# Designing a minibinder for a strand edge

An exposed β-strand poses a double chemical problem: its backbone needs hydrogen-bond partners, while the oily and charged side chains around it each need suitable neighbours. Our site is such an edge on WD repeat domain phosphoinositide-interacting protein 4 from aphids (Aphididae).

Target sequence: MNEKGIISLSFNQDHTFFACCTETGVRIYNVEPLSLRERFDLGGVSKCEMLNSSNFIAIVSGGKYPKYCQNTVLVYDAVLEKFVMEVICASSVKSVLMRRNKMIVVTMDKISVFTFPTVIKHIINLETRPNPMGLCEITPLETSTKQIIAYPGNKIGSVHIMDVSNLEATSSSAPAILNAHQGEISCLAINRLGTLVASASAKGTLIRIWDTCHKVKVAELRRGSDTATLYCINFSPNSEFLCCSSDKGTIHIFAVIESDLNRRSSLSPFSFFSSYCQSQWALATFTVPPEVGCICTFLTLDTVAAICLDGTYHKFAFSKDGTSRRKSYQIYLHNCEDDEF

Starting 92-residue minibinder: MLEKLRKLAERIAEKAKESSNKYVERSAELEKDGPNKYRLVLEQRKRDEKGDIYDQIIRQLGPSVREDGNLEAFEKRLKEIEERLDEEIAAN

A model of the two together, with the target as the first chain:
């Protein structure tokens, strides 16, 4: 059990903030520079989705003593200091995603997409295979012309991609299918523009990157040869790099665009035929405590933050030559019941 | 002005029912949110693909207004809801 009372961590849409869900509520932090911005005493919370940097947060209760039912999404307005919306589901809510004009609610076997106007309109209802991790990603940048969702498909190891930019076509919307891995999908990410999807299975040795327009694999990245649980995958804002965290305590950095910067297997028989399918090793790595949940993101072109469930914040710099160094270490939370910083 | 808002809320409630279909049942009510405080609650009950059982319930809890508060701003918000319901009715 987490002695500091931290249950989960998530970034907002542009990774400028992170939400720390605790046994006593939600804390909202700037990612850089690290600082506490808001604290909401909402009882135990298992999930929190911010809407950019606005006054709205969506929560799902959780932890040891949840204050509200775990089948309900509650939208809190920090200006009014009241809940302004409830979505009550037939089973526990595993994930919530929010955009200015859409909300997505994920349960064990269903993904629901709503418009988010004055009168909420139910648009898409997708039955899925069991999805206990609540995996679902949507294009982060709302102004992108490529508005997609990505989620685990009906076949083990498959990923479905569905265009949600034109909701009038929902009745004719069949997802594109990526046969991404042999094992269960355990981690997904979408780059800022929605042009790339990254996928990993529960084995955690490979990260595959897919072009969402042509529905083809464009990269195969090797995190390692040993089984690992990936906690987080994120692209840099311009999609030049990808970072990931795992239970091994290694943050891996890969080049996506300048893939020659990554280390390559010299024994690959396909290196002369296609650069799209070559297995590539990390450009740079950093160490954080192993077996501690961790989210990670890029702060600049050459710096990465890792934010851990043990209440620690780590900043690292890397260079294209593969060198890396720690820039800083901070504690963002000592105890969720404590009012001091 | 209170009588005008109460009539508007009744019209919204009627339009919420009219906007309902096989898959979504809508209702609206002007609800007391404390002493001399009122808010509009819009509820939508989504049925499953067969139209048989409720799958999800969505409740939108509008901002409250006091009887001595800014009733004109409240009226504006109610009219926005009415416009959206009119769009749903037209889409049915």
């Amino acid at each position: 059990m987490n002695e500091k009372g931290i249950i989960s961590l998530s970034f907002n849409q542009d990774h400028t903030f992170f939400a720390c869900c605790t046994e006593t509520g939600v804390r909202i932090y700037n990612v850089e520079p690290l600082s506490l911005r808001e604290r909401f005493d909402l009882g135990g919370v298992s999930k929190c989705e911010m809407l950019n940097s606005s006054n709205f947060i969506a929560i799902v209760s959780g932890g040891k003593y949840p204050k509200y039912c775990q089948n309900t999404v509650l939208v809190y307005d920090a200006v009014l200091e009241k809940f302004v919306m409830e979505v009550i589901c037939a089973s526990s809510v595993k994930s919530v995603l929010m955009r200015r004009n859409k909300m997505i609610v994920v349960t064990m076997d269903k993904i629901s997409v709503f418009t988010f106007p004055t009168v909420i309109k139910h648009i898409i209802n997708l039955e899925t295979r069991p999805n206990p991790m609540g995996l679902c990603e949507i294009t982060p940048l709302e102004t992108s012309t490529k508005q997609i969702i990505a989620y685990p498909g009906n076949k083990i190891g498959s990923v479905h991609i569905m265009d949600v930019s034109n909701l009038e076509a929902t009745s004719s919307s069949a997802p594109a299918i990526l046969n991404a891995h042999q094992g269960e999908i355990s981690c997904l990410a979408i780059n800022r523009l929605g042009t790339l999807v990254a996928s990993a299975s529960a084995k955690g040795t490979l990260i595959r990157i897919w072009d969402t327009c042509h529905k083809v694999k464009v990269a195969e990245l090797r995190r390692g040869s040993d089984t690992a649980t990936l906690y987080c995958i994120n692209f840099s804002p311009n999609s030049e790099f990808l970072c990931c965290s795992s239970d091994k305590g290694t943050i891996h950095i890969f080049a996506v665009i300048e893939s020659d910067l990554n280390r390559r297997s010299s024994l690959s028989p396909f290196s002369f035929f296609s650069s799209y399918c070559q297995s590539q090793w990390a450009l740079a790595t950093f160490t954080v405590p192993p077996e501690v949940g961790c989210i990670c993101t890029f702060l600049t072109l050459d710096t990465v933050a890792a934010i851990c469930l043990d209440g620690t914040y780590h900043k690292f710099a890397f260079s294209k030559d593969g060198t890396s160094r720690r820039k800083s270490y901070q504690i963002y939370l000592h105890n969720c019941e404590d009012d001091e910083f | 002005m209170l009588e005008k808002l109460r009539k508007l809320a009744e019209r919204i409630a009627e339009k919420a029912k009219e906007s309902s279909n096989k898959y979504v049942e809508r209702s609206a009510e002007l609800e007391k949110d404390g002493p001399n405080k009122y808010r509009l609650v819009l509820e939508q009950r989504k049925r499953d693909e067969k139209g048989d059982i409720y799958d999800q319930i969505i409740r939108q809890l509008g901002p409250s207004v006091r009887e001595d508060g800014n009733l004109e701003a409240f009226e504006k918000r109610l009219k926005e809801i009415e416009e959206r319901l009119d769009e749903e009715i037209a889409a049915n």

All structures and binding effects here are computed, not measured.

The binder's third strand pairs with target Val84, Glu86 and Ile88, flanked by its second strand and second helix. We compare each mutant with the reference, the best design so far.

## I57Y

Problem: How does I57Y change affinity for the target?

Solution: It is predicted to lower it. On the binder's third strand, tyrosine keeps isoleucine's backbone hydrogen bond and packing with target Ile88, so the contacts do not explain the loss.

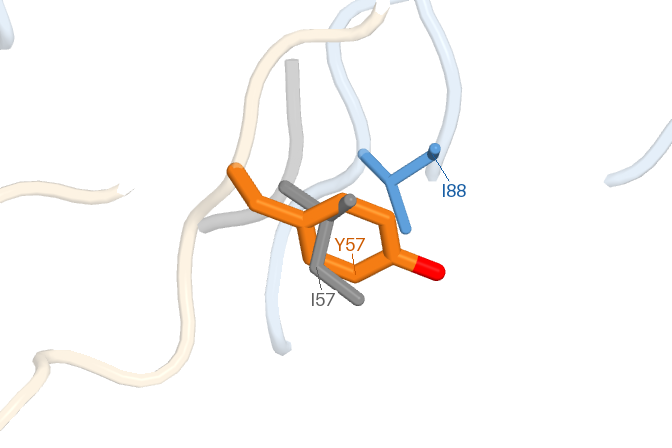
I57Y beside target Ile88, with the old side chain gray, the new one orange and target residues blue. Dashes in these pictures mark polar contacts in a single prediction; a bond that most other predictions lack is treated as absent in the text.

## D55F

Problem: What does D55F do to affinity?

Solution: It lowers predicted affinity. Phenylalanine, on the third strand, rests against target Lys110 and Asn125 and adds a backbone bond to Ala90. The lost salt bridge to target Lys110 probably outweighs these gains.

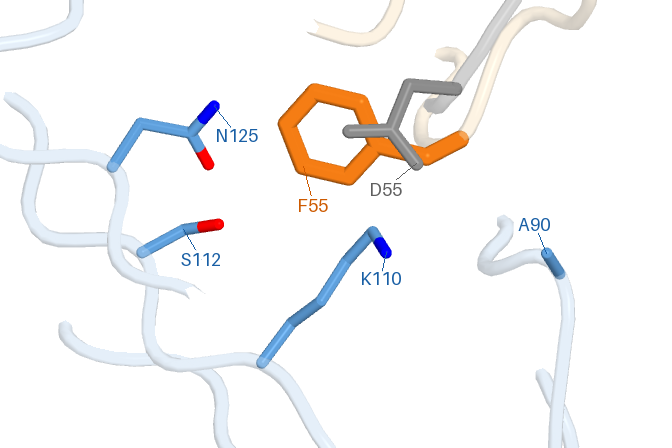
D55F with target Ala90, Lys110 and Asn125.

## D55E and R59E

Problem: Could D55E with R59E weaken the interaction?

Solution: Yes, the predicted weakening is large. The binder shifts, and its third strand loses salt bridges to target Lys110 and Glu86. Glutamate at 59 plausibly repels target Glu86, though neither mutation is tested alone.

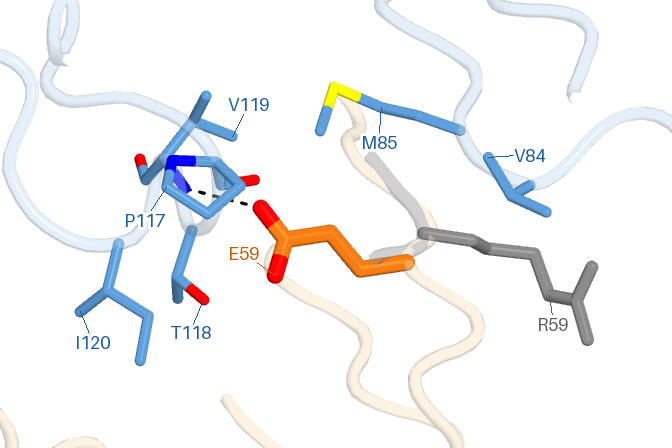
R59E near target Met85, Thr118 and Val119, with the old binder overlaid on the new pose.

## K46T, D55L and E88Y

Problem: Does the K46T, D55L, E88Y mutant gain or lose affinity against the reference?

Solution: It is predicted to lose heavily. The binder docks differently, its Leu55 lying against target Val87 and Phe114. Removing both acids costs the salt bridges to target Lys110 and Lys121, which may help position the binder.

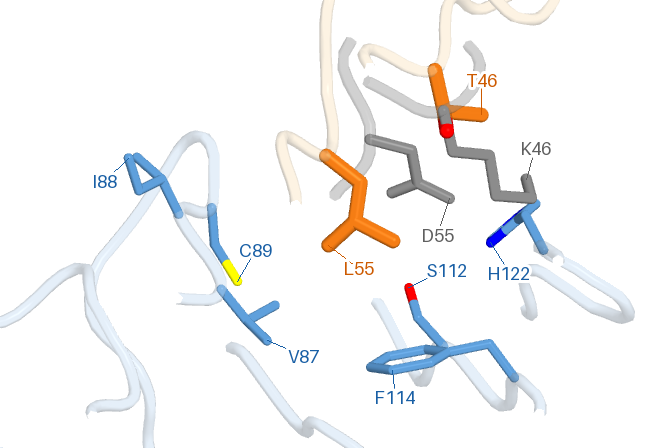
D55L and K46T near target Val87, Phe114 and His122, with the old binder overlaid on the new pose.

## L42Q and Q60D

Problem: Could you say whether L42Q with Q60D favours binding?

Solution: The prediction is strongly unfavourable, and no reliable binding arrangement emerges. In the reference, binder Leu42 only grazes the target, while Gln60 hydrogen-bonds to the backbone of target Thr118. A polar residue at 42 might disturb the binder's own packing, and aspartate's side chain cannot donate a hydrogen bond.

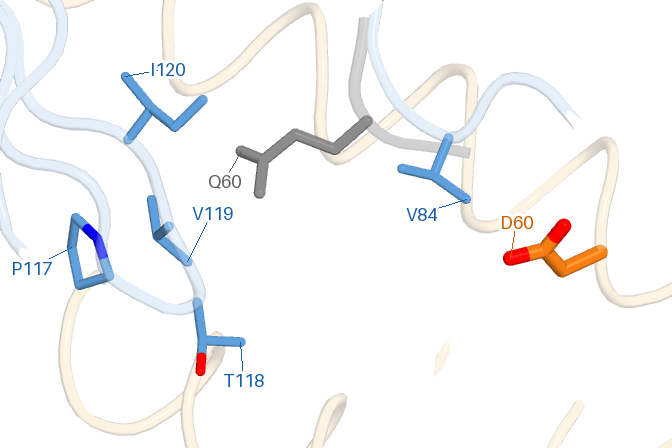
Q60D overlaid on the reference pose, near target Thr118 and Ile120.

## D33Q and I81E

Problem: How do D33Q and I81E change affinity?

Solution: Predicted affinity falls sharply, and the binder's placement becomes uncertain. D33Q removes the charge that pairs with target Lys82. I81E puts a charge at an oily helix position skirting target Thr118 and Val119. Either could be responsible.

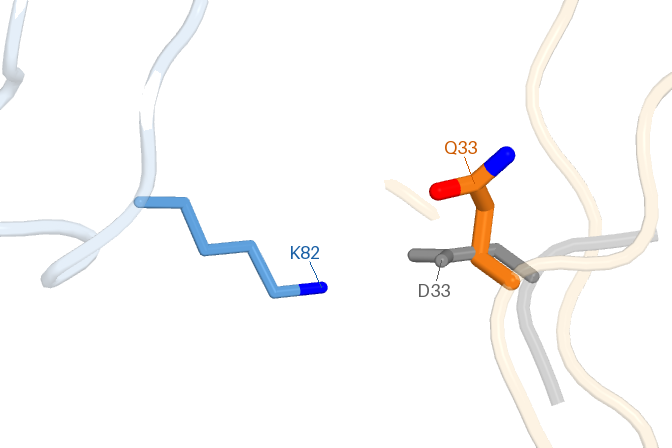
D33Q overlaid on the reference pose, beside target Lys82.

## D55W, I58M and S64W

Problem: What do D55W, I58M and S64W do to affinity?

Solution: They greatly lower predicted affinity, leaving no dependable structure of the complex. The mutant gives up the acid facing target Lys110, replaces the branched side chain nestled against target Val87, Phe114 and Ile120, and adds loop bulk near target Lys82. We cannot separate these effects.

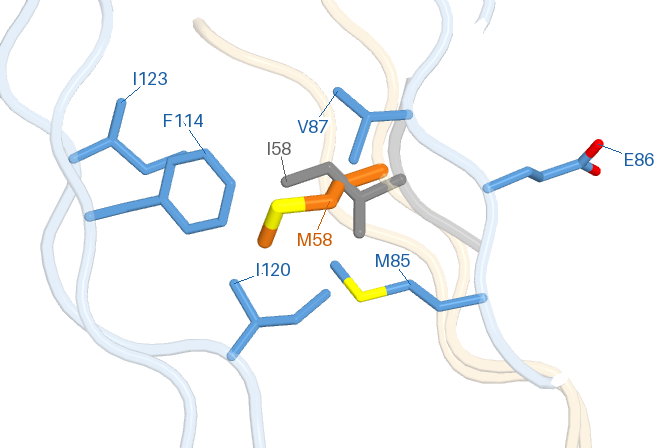
I58M with target Val87, Phe114 and Ile120.

## Q60E

Problem: Could Q60E weaken the interaction?

Solution: Unlikely; predicted binding stays similar. Glutamate trades the hydrogen bond to target Thr118 for packing against target Ile120, suggesting that this bond is replaceable. The starting design remains the reference.

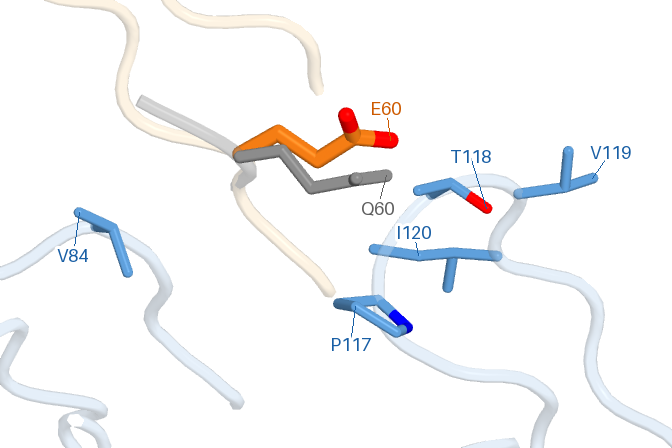
Q60E with target Thr118 and Ile120.

## L42F, K46L and Q60R

Problem: Does the L42F, K46L, Q60R mutant gain or lose affinity?

Solution: It loses predicted affinity. Binder Phe42 finds no lasting target contact, Leu46 keeps target His122 but not Asn125, and Arg60 bonds to the backbone of target Pro117. Binder Gln56 also loses its bond to target His122. No single cause is isolated.

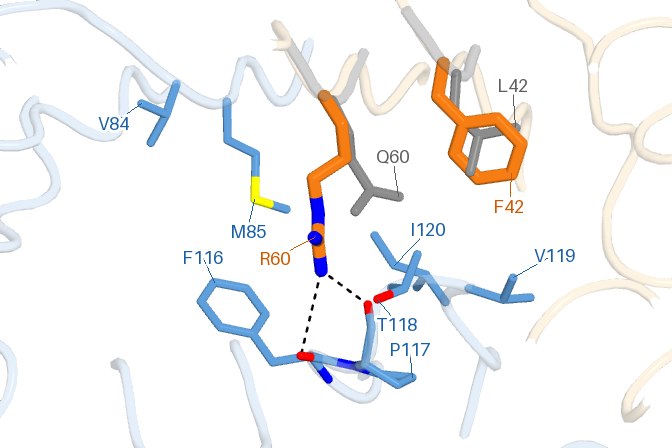
Q60R and L42F with target Pro117, Thr118 and Val119.

## I58F and R59N

Problem: Would you call I58F with R59N favourable for binding?

Solution: No, it is computed to be very unfavourable, with no trustworthy docking. Phenylalanine may crowd the target's oily patch around Val87 and Phe114, while neutral asparagine cannot keep the salt bridge to target Glu86.

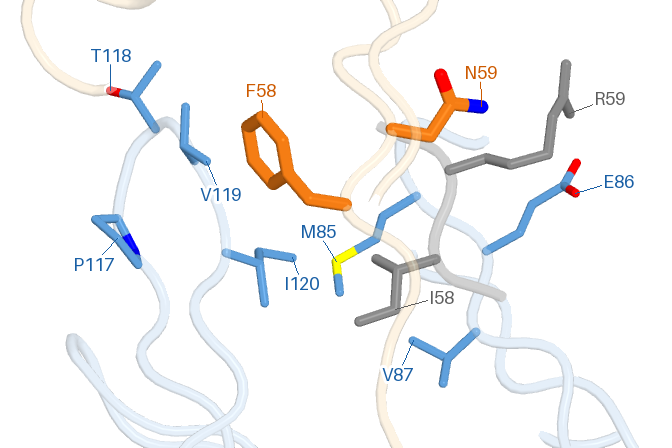
I58F and R59N overlaid on the reference pose, near target Glu86, Val87 and Ile120.

## E49R and D55S

Problem: How do E49R and D55S change affinity?

Solution: They are predicted to lower it greatly, and the binding geometry is unresolved. E49R reverses a loop charge at the fringe of the site, near target Asn125. D55S removes the partner of target Lys110, a plausible but unproven cause.

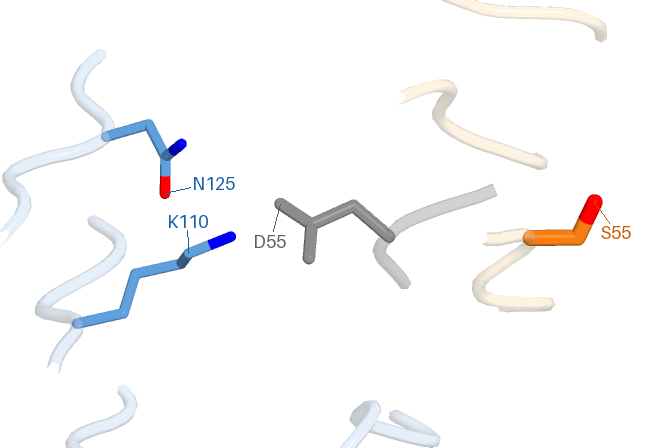
D55S overlaid on the reference pose, near target Lys110 and Asn125.

## L61F

Problem: What does L61F do to affinity?

Solution: It raises predicted affinity, and this mutant becomes the reference. Phenylalanine preserves leucine's backbone bond to target Val84 and its packing against Val84 and Glu86, and also reaches target Met85. The broader ring probably covers the strand edge more fully.

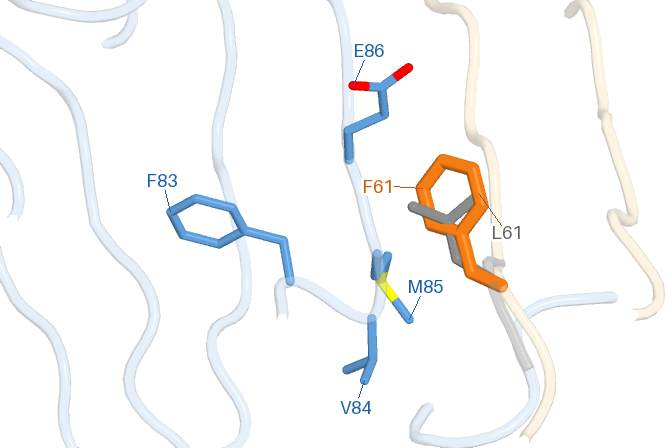
L61F with target Val84, Met85 and Glu86.

## K46I and Q56V

Problem: Could K46I with Q56V weaken the interaction?

Solution: Unlikely; the pair is expected to strengthen it, and both enter the reference. Binder Ile46, like the lysine, leans on target His122. Val56 exchanges a hydrogen bond to target Ser112 for contact with target Phe114, and binder Ile58 regains target Ile120. Better nonpolar packing may explain the joint gain.

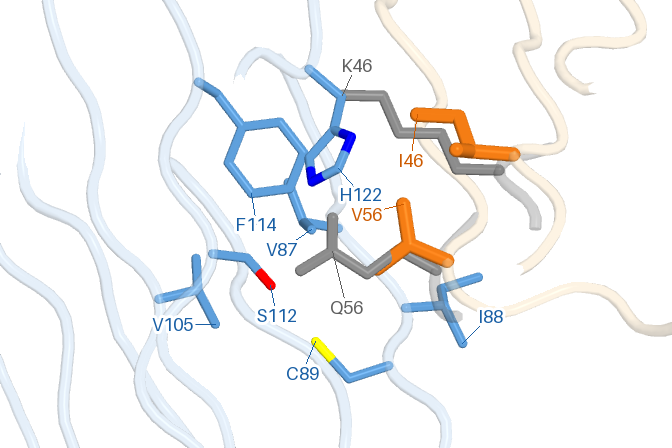
Q56V and K46I with target Ser112, Phe114 and His122.

## D33E, V56Q and R84F

Problem: Does the D33E, V56Q, R84F mutant gain or lose affinity?

Solution: It gains predicted affinity and becomes the reference. Binder Glu33 keeps the salt bridge to target Lys82. The restored Gln56 bonds to target Ser112 while touching Val87 and Phe114. On the binder's helix, Phe84 lies against target Val119 and Lys121, whereas arginine meets Pro117 and Val119. The credit belongs to the set.

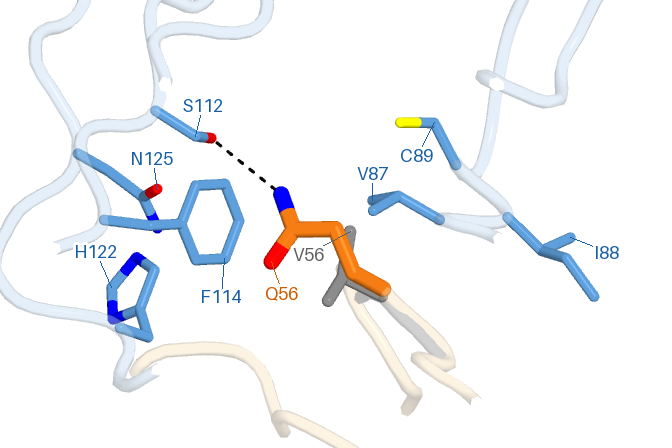
V56Q with target Val87, Ser112 and Phe114.

## F84G

Problem: Could you say whether F84G favours binding?

Solution: It is predicted to be unfavourable, so binder Phe84 stays. Glycine merely brushes target Val119 and loses target Lys121; its flexibility may also loosen the helix. The ring appears useful, although this comparison does not rank it against arginine.

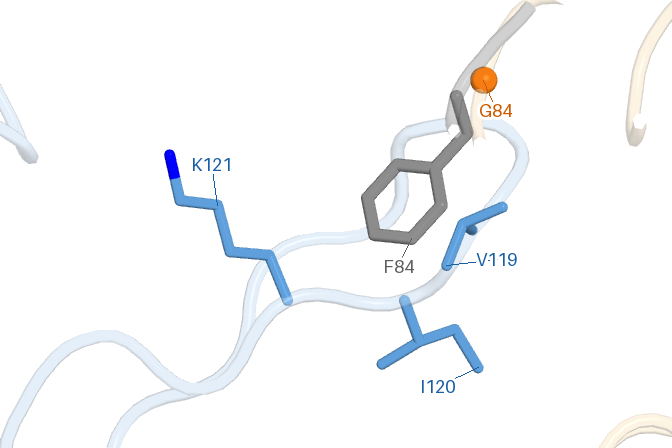
F84G with target Val119, Ile120 and Lys121.

## Q56L and Q60F

Problem: How do Q56L and Q60F change affinity?

Solution: They lower modelled affinity, so the reference stands. Leucine contacts target Cys89, Phe114 and His122, and phenylalanine contacts target Thr118. This packing apparently fails to repay the glutamines' lost hydrogen bonds to target Ser112 and the Ile120 backbone.

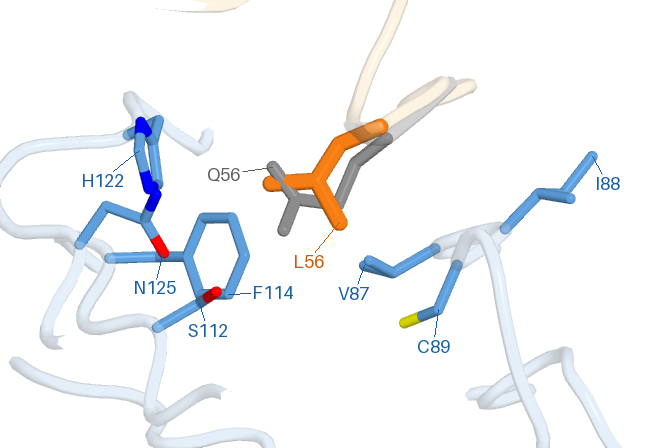
Q56L with target Cys89, Ser112, Phe114 and His122.

## What this target wants

The best design carries D33E, K46I, L61F and R84F. It is predicted to bind far better than the start, with a confidently modelled interface.

Final sequence: MLEKLRKLAERIAEKAKESSNKYVERSAELEKEGPNKYRLVLEQRIRDEKGDIYDQIIRQFGPSVREDGNLEAFEKRLKEIEEFLDEEIAAN

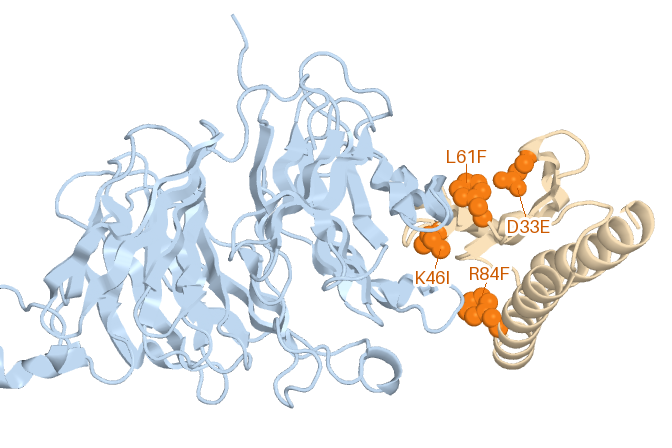
The final complex, with the target pale blue, the binder pale orange and side chains that differ from the start as orange spheres.

The predictions favour a binder strand whose backbone, at positions 55, 57, 59 and 61, pairs with target Ala90, Ile88, Glu86 and Val84. Its side chains match their surroundings: Asp55 and Arg59 oppose target Lys110 and Glu86, Ile58 sits on the oily patch, Phe61 covers the edge, and glutamines at 56 and 60 combine packing with hydrogen bonds.

Around that strand, the favoured design sets nonpolar Ile46 against target His122, Leu42 and Phe84 against target Val119, and acids at 33 and 88 opposite target Lys82 and Lys121.

The predictions argue against replacing binder Asp55, and against tyrosine at 57 or glycine at 84. Less certainly, because those mutations come in groups, they discourage removing Arg59, reshaping Ile58, or making Leu42 or Ile81 polar.